The target is calmodulin.

Target sequence: MASSGSHGLSKEQVEEFKEAFALFDKDGDGSITTRELGTIMRSLGLNPTEAELQEMINEVDLDGNGTIDFTEFLGMMSKKLTEPDSERDIREAFKVFDKDGNGFICAGELRHVMTNLGEKLTDEEVDEMIKEADIDGDGHIDFKEFMSILTNK

Starting minibinder sequence: SFREYIAHLREQLDEMYARVPPSLPADVLYRHFERKFDRLARLYEKAEEEGDEEAMRRVRIRAWWALLLAYALFEVLRRRARQ

Computed backbone of the complex, before any changes:
């Protein structure tokens, strides 16, 4: 989903990251060590893999000095925490529903998945889901409508 | 009640998250849908206070879509992790 104002991080996320960064900027010089990156991210409730941490460090610490300022930290977080390659991911997600490969999601496919999730919807309720998403009123959900549901809400 | 229903959906989200290996993409999805369910709960409470039955119905439908979309996107991550 795109944020309400711009690509990447919301104002709330930026303030959260600023507060976390400040806790590890012990000298108050506006920087943290690369060794602290994982700890800061885990304090924010994130679970980077070691490979993800190393990739982030490699992209920002080009001179090998072992420090990261807040601008670099924010850039790394924005790059890693925006919904990357969302069209590819959404196309793969669409295929979770479009098992026949016909380019549409129908009521039967929605009911099947919802039932597996423990939501036993009536026929009328499934029709309501489709109607809410079906911009052109054709009774099926195509990829464009699927993208709209995901990115607009 | 709808609050109980949202709590149920949040439990489903937690299970989806638990089924994939920890990673930043998984964290992003989880936080996205956690916030979406929180917002939907607040919208429902506001509609309920105002007696706006149509708004309550629309929020319920949006919650169903949010659950479905979370499932699909976590399934994408789960499939990628098995490659």
């Amino acid at each position: 989903m795109a944020s309400s104002g711009s690509h990447g991080l919301s104002k709330e996320q930026v303030e959260e990251f600023k507060e976390a960064f400040a806790l590890f900027d012990k000298d108050g010089d506006g920087s943290i060590t690369t060794r602290e990156l994982g700890t800061i991210m885990r304090s924010l409730g994130l679970n980077p893999t070691e490979a993800e941490l190393q990739e982030m460090i490699n992209e920002v610490d080009l001179d090998g000095n072992g420090t990261i300022d807040f601008t670099e930290f924010l850039g790394m977080m924005s790059k890693k925490l925006t919904e990357p390659d969302s069209e590819r991911d959404i196309r793969e997600a669409f295929k979770v529903f479009d098992k026949d490969g016909n380019g549409f999601i129908c009521a039967g496919e929605l009911r099947h998945v919802m039932t597996n999730l423990g939501e036993k919807l009536t026929d009328e309720e499934v029709d309501e889901m489709i109607k809410e998403a079906d911009i052109d009123g054709d009774g099926h959900i195509d990829f464009k409508e699927f993208m709209s549901i995901l990115t607009n809400k | 009640s709808f609050r109980e229903y949202i709590a149920h959906l949040r439990e489903q989200l937690d299970e989806m998250y638990a089924r994939v290996p920890p990673s930043l993409p998984a964290d992003v999805l989880y936080r996205h849908f956690e916030r979406k369910f929180d917002r939907l709960a607040r919208l429902y409470e506001k509609a309920e206070e105002e007696g706006d039955e149509e708004a309550m119905r629309r929020v319920r439908i949006r919650a169903w879509w949010a659950l479905l979309l979370a499932y699909a996107l976590f399934e994408v991550l789960r499939r990628r992790a098995r490659q």

All structures and binding outcomes here come from prediction, and none has been measured.

## Trial 1

Upon Gln12Met + Leu67Val + Leu68Asp, the complex is predicted to form less readily than with the starting design, which remains the baseline. Leu68, in the binder's third helix, lies among target Phe97, Leu110, Val113, Met114 and Met129. Aspartate reaches only Phe97 and Met114, and burying its charge there is probably costly. Binder Val67 still meets target Leu117, and Met12, in the first helix, settles against target Leu117 and Glu119.

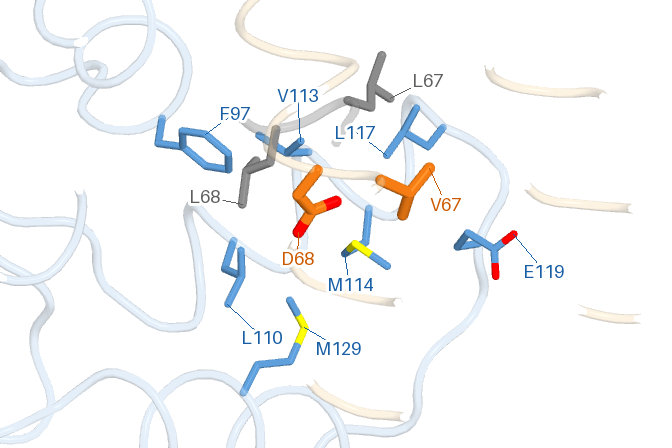
Leu68Asp and Leu67Val near target Phe97, Met114 and Leu117, with old side chains gray, new ones orange and target residues blue. Here and below, any dashes link polar atoms that lie close in one sampled model; the discussion ignores those that don't recur across predictions.

## Trial 2

If Tyr71Arg + Arg80Leu were made, binding would probably be severely compromised. In the baseline's third helix, Tyr71 covers target Val113 and Leu117, while Arg80 forms salt bridges with target Asp89 and Glu92, close to Arg88. The variant cannot be placed reliably. Bringing charge to a nonpolar patch and removing it from an acidic one could both contribute.

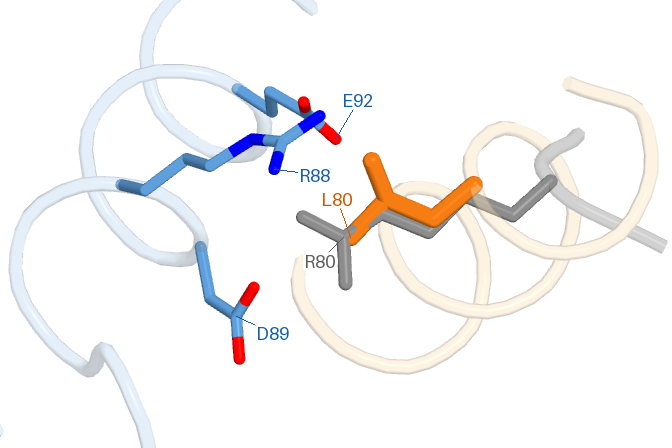
Arg80Leu, with the variant laid onto the baseline's pose, beside target Arg88, Asp89 and Glu92.

## Trial 3

The short prediction for Val28Trp + Trp65Ile + Leu73Tyr: likely much worse binding. No dependable complex emerges. Binder Trp65 normally fits against target Leu110, Met129, Ala133 and Ile149 and hydrogen-bonds to the Met129 backbone. Isoleucine has neither the broad ring nor its NH donor. The other mutations add bulk where binder Val28 meets target Leu81 and binder Leu73 meets target Ala93 and Leu150, so the blame cannot be assigned.

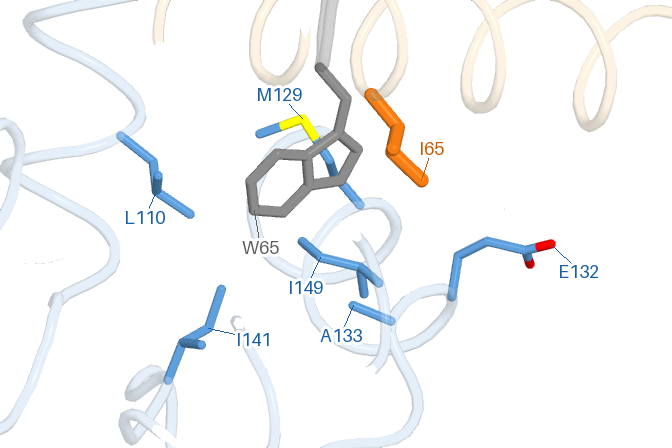
Trp65Ile with target Leu110, Met129, Ala133 and Ile149.

## Trial 4

Upon Lys36Arg + Leu68Lys + Ala72Thr, the complex is expected to form far less readily. Its geometry is too uncertain to read. Lysine would put a charge into the hydrophobic pocket that holds binder Leu68, which, together with the aspartate result, suggests that neither sign is welcome. Threonine may also crowd the space where binder Ala72 faces target Ala93 and Phe97.

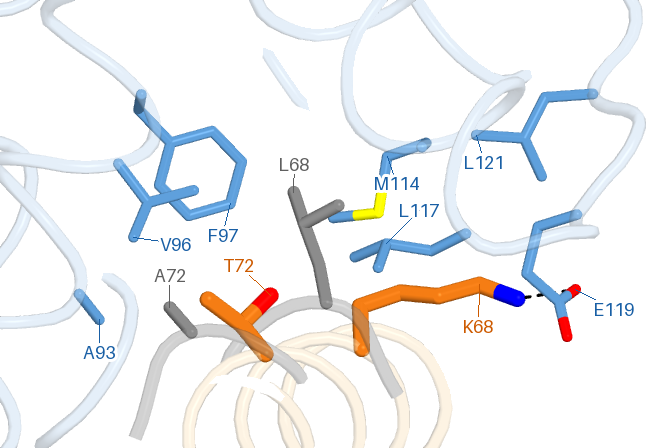
Leu68Lys and Ala72Thr with target Ala93, Phe97 and Met114.

## Trial 5

With Tyr5Gln + Asp27Met + Leu69Tyr, predicted binding would be badly compromised. In the baseline, Tyr5 hydrogen-bonds to target Glu119, Asp27 hydrogen-bonds to target Asn47, and Leu69 nestles against target Phe146, Ile149 and Leu150. Methionine cannot reproduce the aspartate's bonds, and tyrosine may be too large and polar for the leucine's site. Without a trustworthy model of the variant, both explanations remain conjecture.

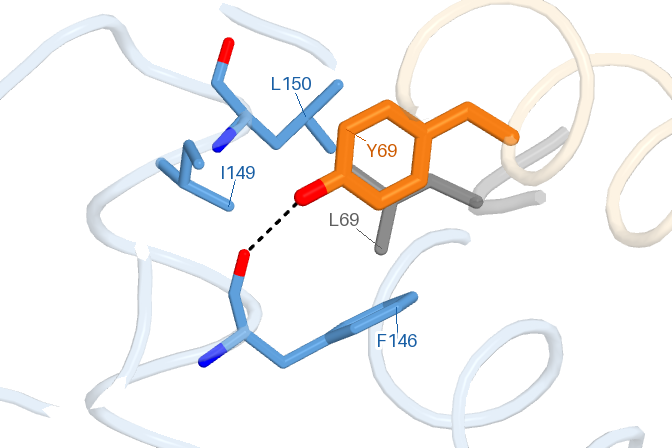
Leu69Tyr with target Phe146, Ile149 and Leu150.

## Trial 6

The computed verdict on Leu9Phe + Ala72Leu + Arg79Lys: likely worse binding. Binder Leu72 keeps target Phe97 but trades Ala93 for Val96 and Phe146. Nearby, binder Leu73 loses target Ala93 and binder Glu75 loses target Val96, as though the larger side chain props the helix away. Binder Phe9 leans on target Glu119, which loses its hydrogen bond to binder His8, and the new Lys79 makes no lasting contact.

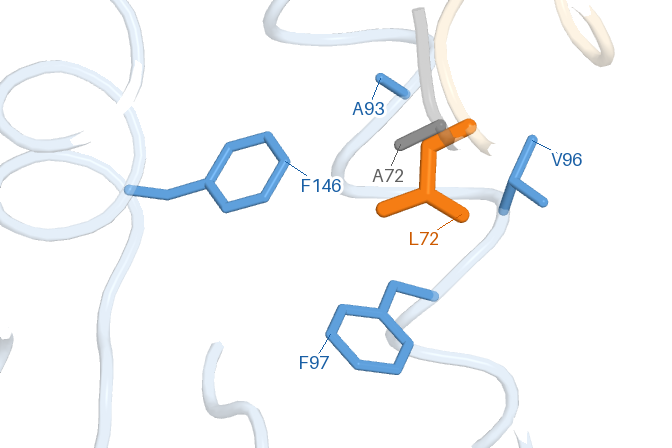
Ala72Leu among target Ala93, Val96, Phe97 and Phe146.

## Trial 7

Upon Tyr5Asn + Phe33Leu + Ala72Ser, the modelled complex forms far less readily. Binder Asn5 gives up the tyrosine's hold on target Glu119, and Leu33 loses a marginal contact with target Leu150. Binder Ser72 retains the alanine's partners, though its hydroxyl may suit them poorly. The whole binder shifts, and its Leu24 loses target Met41, Glu52 and Lys80. The contacts do not reveal which mutation drives the movement.

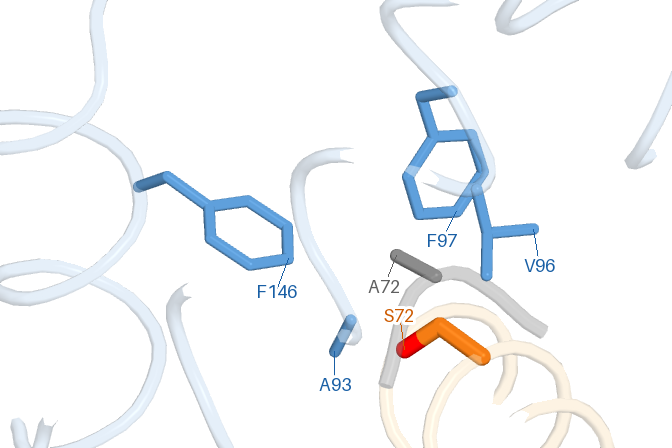
Ala72Ser among target Ala93, Val96, Phe97 and Phe146.

## Trial 8

If Pro25Tyr + His32Arg + Lys36Arg were made, predicted binding would be improved. All three original residues, in the binder's second helix, only graze the target. Tyr25 now hydrogen-bonds to target Asp85 and Asp89, and its backbone bonds to target Glu52, plausibly through the NH that proline lacks. Binder Arg32 forms a salt bridge with target Asp85, and Arg36 bonds to the backbone of target Leu150. Donors and positive charge appear to complement this acidic surface, although no single mutation can be credited. This variant becomes the baseline.

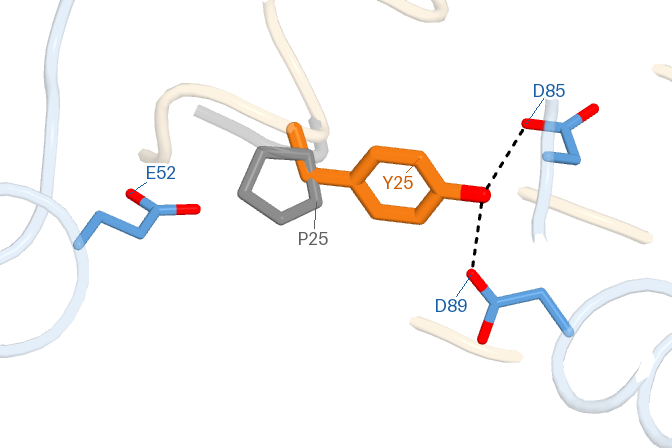
Pro25Tyr with target Glu52, Asp85 and Asp89.

## Trial 9

The short prediction for Leu9Met + Gln12Arg + Leu29Asp: likely worse binding than the new baseline. Binder Arg12 gains a hydrogen bond to the backbone of target Asn116, but Met9 and Asp29 find no steady partner. Binder Leu29 lay near target Asp85, so an aspartate there may be repelled. Elsewhere, binder Pro22 loses target Asn47, and binder Leu24 loses target Met41 and Leu46.

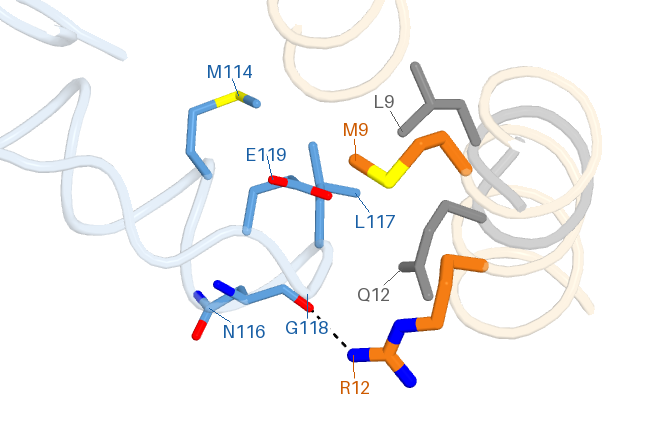
Gln12Arg and Leu9Met near target Asn116, Leu117 and Glu119, with the old binder laid onto the new pose.

## Trial 10

Upon Tyr5Met + Ile61Thr, the complex is predicted to form about as readily, and the baseline stands. Binder Met5 lacks the hydrogen bond to target Glu119. Binder Thr61 keeps target Met129 and Glu132 but releases Glu128, which also loses its salt bridge with binder Arg57. New contacts from binder His8 and Gln12 around target Leu117 and Glu119 may compensate.

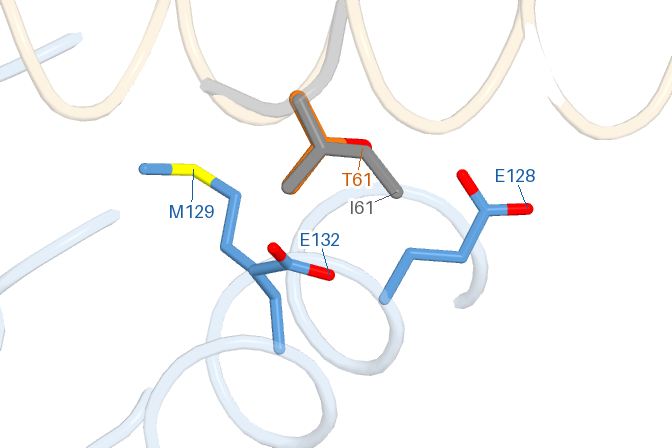
Ile61Thr with target Glu128, Met129 and Glu132.

## Trial 11

If Asp27Asn + Arg31Leu + Arg79Gly were made, predicted binding would be essentially untouched. Binder Asn27 preserves the contact with target Leu46 and the bond to the Asn47 backbone, though not to its side chain. Binder Leu31 loses the arginine's contacts with target Leu44 and Leu46, while binder Arg79 only skimmed target Val96 to begin with. These lost interactions seem dispensable. The baseline is unchanged.

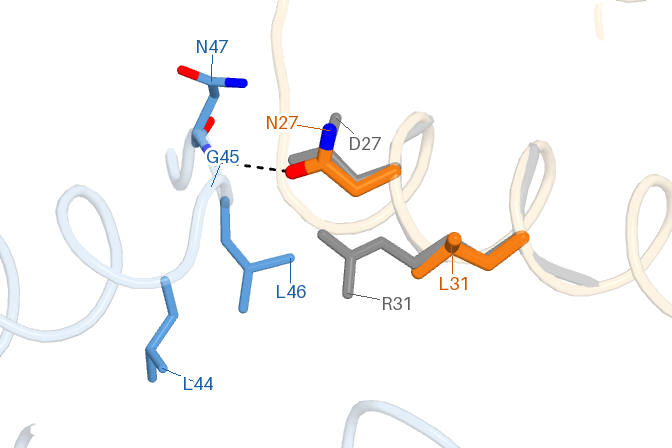
Asp27Asn and Arg31Leu beside target Leu44, Gly45, Leu46 and Asn47.

## Trial 12

The computed verdict on Leu24Asp + Arg32Glu + Ile61Thr: likely worse binding. Binder Leu24 occupies a second hydrophobic site, formed by target Met41, Leu46, Pro48, Met56 and Lys80, and aspartate abandons it. Binder Glu32 forfeits the salt bridge to target Asp85, and binder Tyr25 loses its bonds to target Glu52 and Asp85. Since Ile61Thr was tolerated in trial 10, the new carboxylates are the likelier cause.

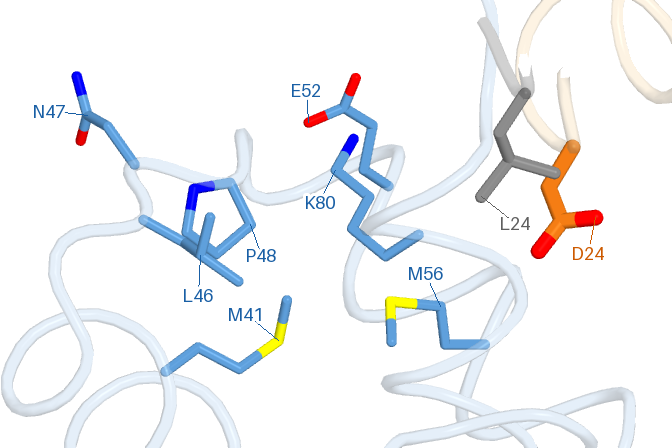
Leu24Asp with target Met41, Leu46, Pro48, Met56 and Lys80.

## Trial 13

Upon Leu24Val + Glu75Met, the complex is expected to form less readily. Binder Val24 stays in the hydrophobic site but no longer reaches target Leu46 or Met56, and its backbone bond to target Asn47 disappears. Binder Tyr25 again loses target Glu52 and Asp85. Side-chain length thus seems to matter as well as hydrophobicity, although binder Met75 also retains little of the glutamate's contact with target Val96.

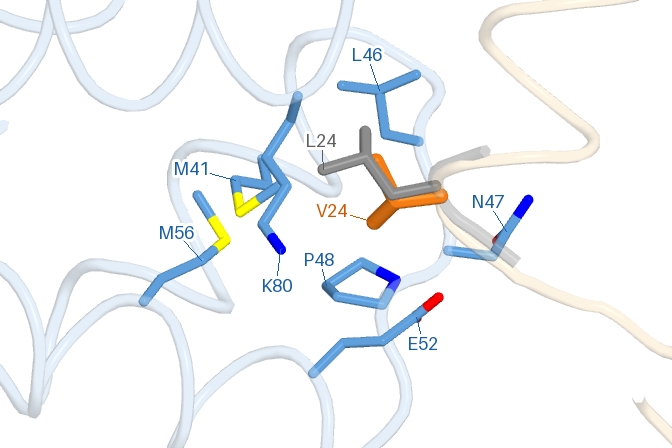
Leu24Val with target Met41, Leu46, Asn47, Pro48 and Met56.

## Trial 14

With Arg39Gln + Leu68Trp + Ala72Ser, predicted binding would be severely compromised. Binder Trp68 keeps the leucine's partners and adds target Ile105 and Phe146, yet binder Ser72 and Leu73 both lose target Ala93. Binder position 39 has no stable contact before or after. The large ring may displace the helix, or the serine may be at fault, having also featured in trial 7. A side chain that touches more does not necessarily fit better.

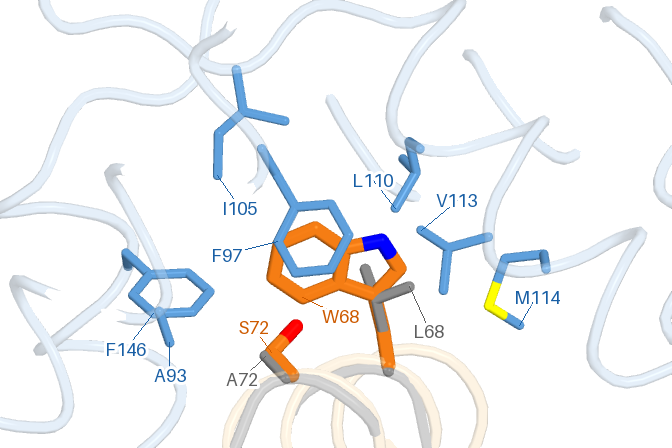
Leu68Trp and Ala72Ser with target Ala93, Phe97, Ile105 and Phe146.

## Trial 15

The short prediction for Val28Ala + Leu73Phe: likely better binding. In the baseline, Leu73 touches only target Ala93. Phenylalanine extends across target Asp85, Asp89, Ile90 and Leu150 as well, apparently filling spare room, while binder Ala28 still meets target Leu81. Both mutations enter the baseline, and their effects cannot be separated. The contrast with Leu73Tyr in trial 3 could reflect the hydroxyl or the accompanying mutations.

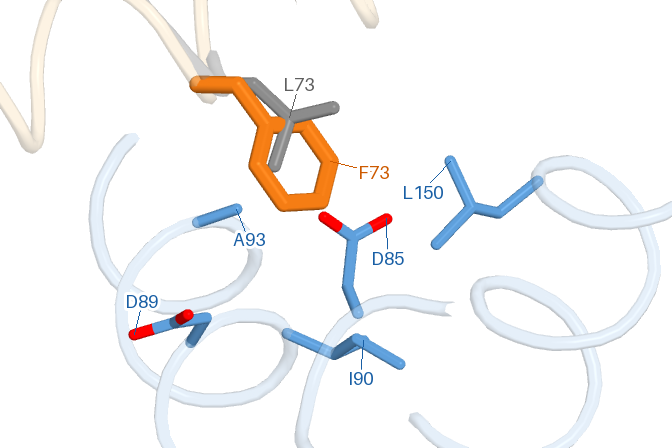
Leu73Phe with target Asp85, Asp89, Ile90, Ala93 and Leu150.

## Trial 16

Upon Leu24Pro + Tyr25Glu, the modelled complex forms less readily, so neither mutation is kept. Binder Pro24, which has no backbone NH to donate, leaves the hydrophobic site and merely brushes target Asn47. Binder Glu25 loses the bonds to target Glu52 and Asp85, perhaps through charge repulsion. Binder Pro22 and Asp27 also lose contacts with the target's Leu46–Asn47 loop.

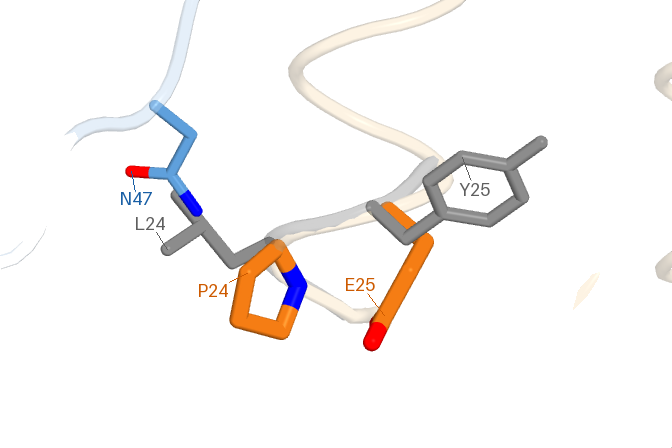
Leu24Pro and Tyr25Glu near target Asn47, with the old binder laid onto the new pose.

## What the predictions favor

The best design overall carries Pro25Tyr + Val28Ala + His32Arg + Lys36Arg + Leu73Phe.

Final sequence: SFREYIAHLREQLDEMYARVPPSLYADALYRRFERRFDRLARLYEKAEEEGDEEAMRRVRIRAWWALLLAYAFFEVLRRRARQ

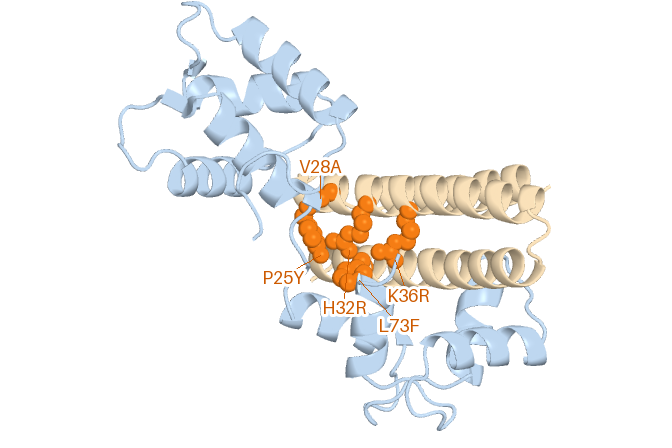
The whole final complex, with the target pale blue, the binder pale orange and side chains that differ from the start as orange spheres.

Because every trial combines mutations, preferences at single positions are inferences. The predictions favor a hydrophobic face on the binder's third helix, set against calmodulin's C-terminal lobe: tryptophans at 64 and 65, leucines at 68 and 69, tyrosine at 71, a small alanine at 72 and phenylalanine at 73, paired with alanine at 28 on the second helix. A second anchor, binder Leu24, appears to need both its nonpolar reach and its backbone hydrogen bonds.

Around these anchors, the favored binder offers donors and positive charge: Tyr25, Arg32 and Arg80 toward target carboxylates, and Arg36 toward the target backbone. Binder positions 5, 27, 31, 61 and 79 tolerate at least some substitution. The changes to avoid are charge or extra bulk at 68, anything larger or more polar than alanine at 72, shorter residues or proline at 24, and new acidic side chains at 24, 25, 29 or 32.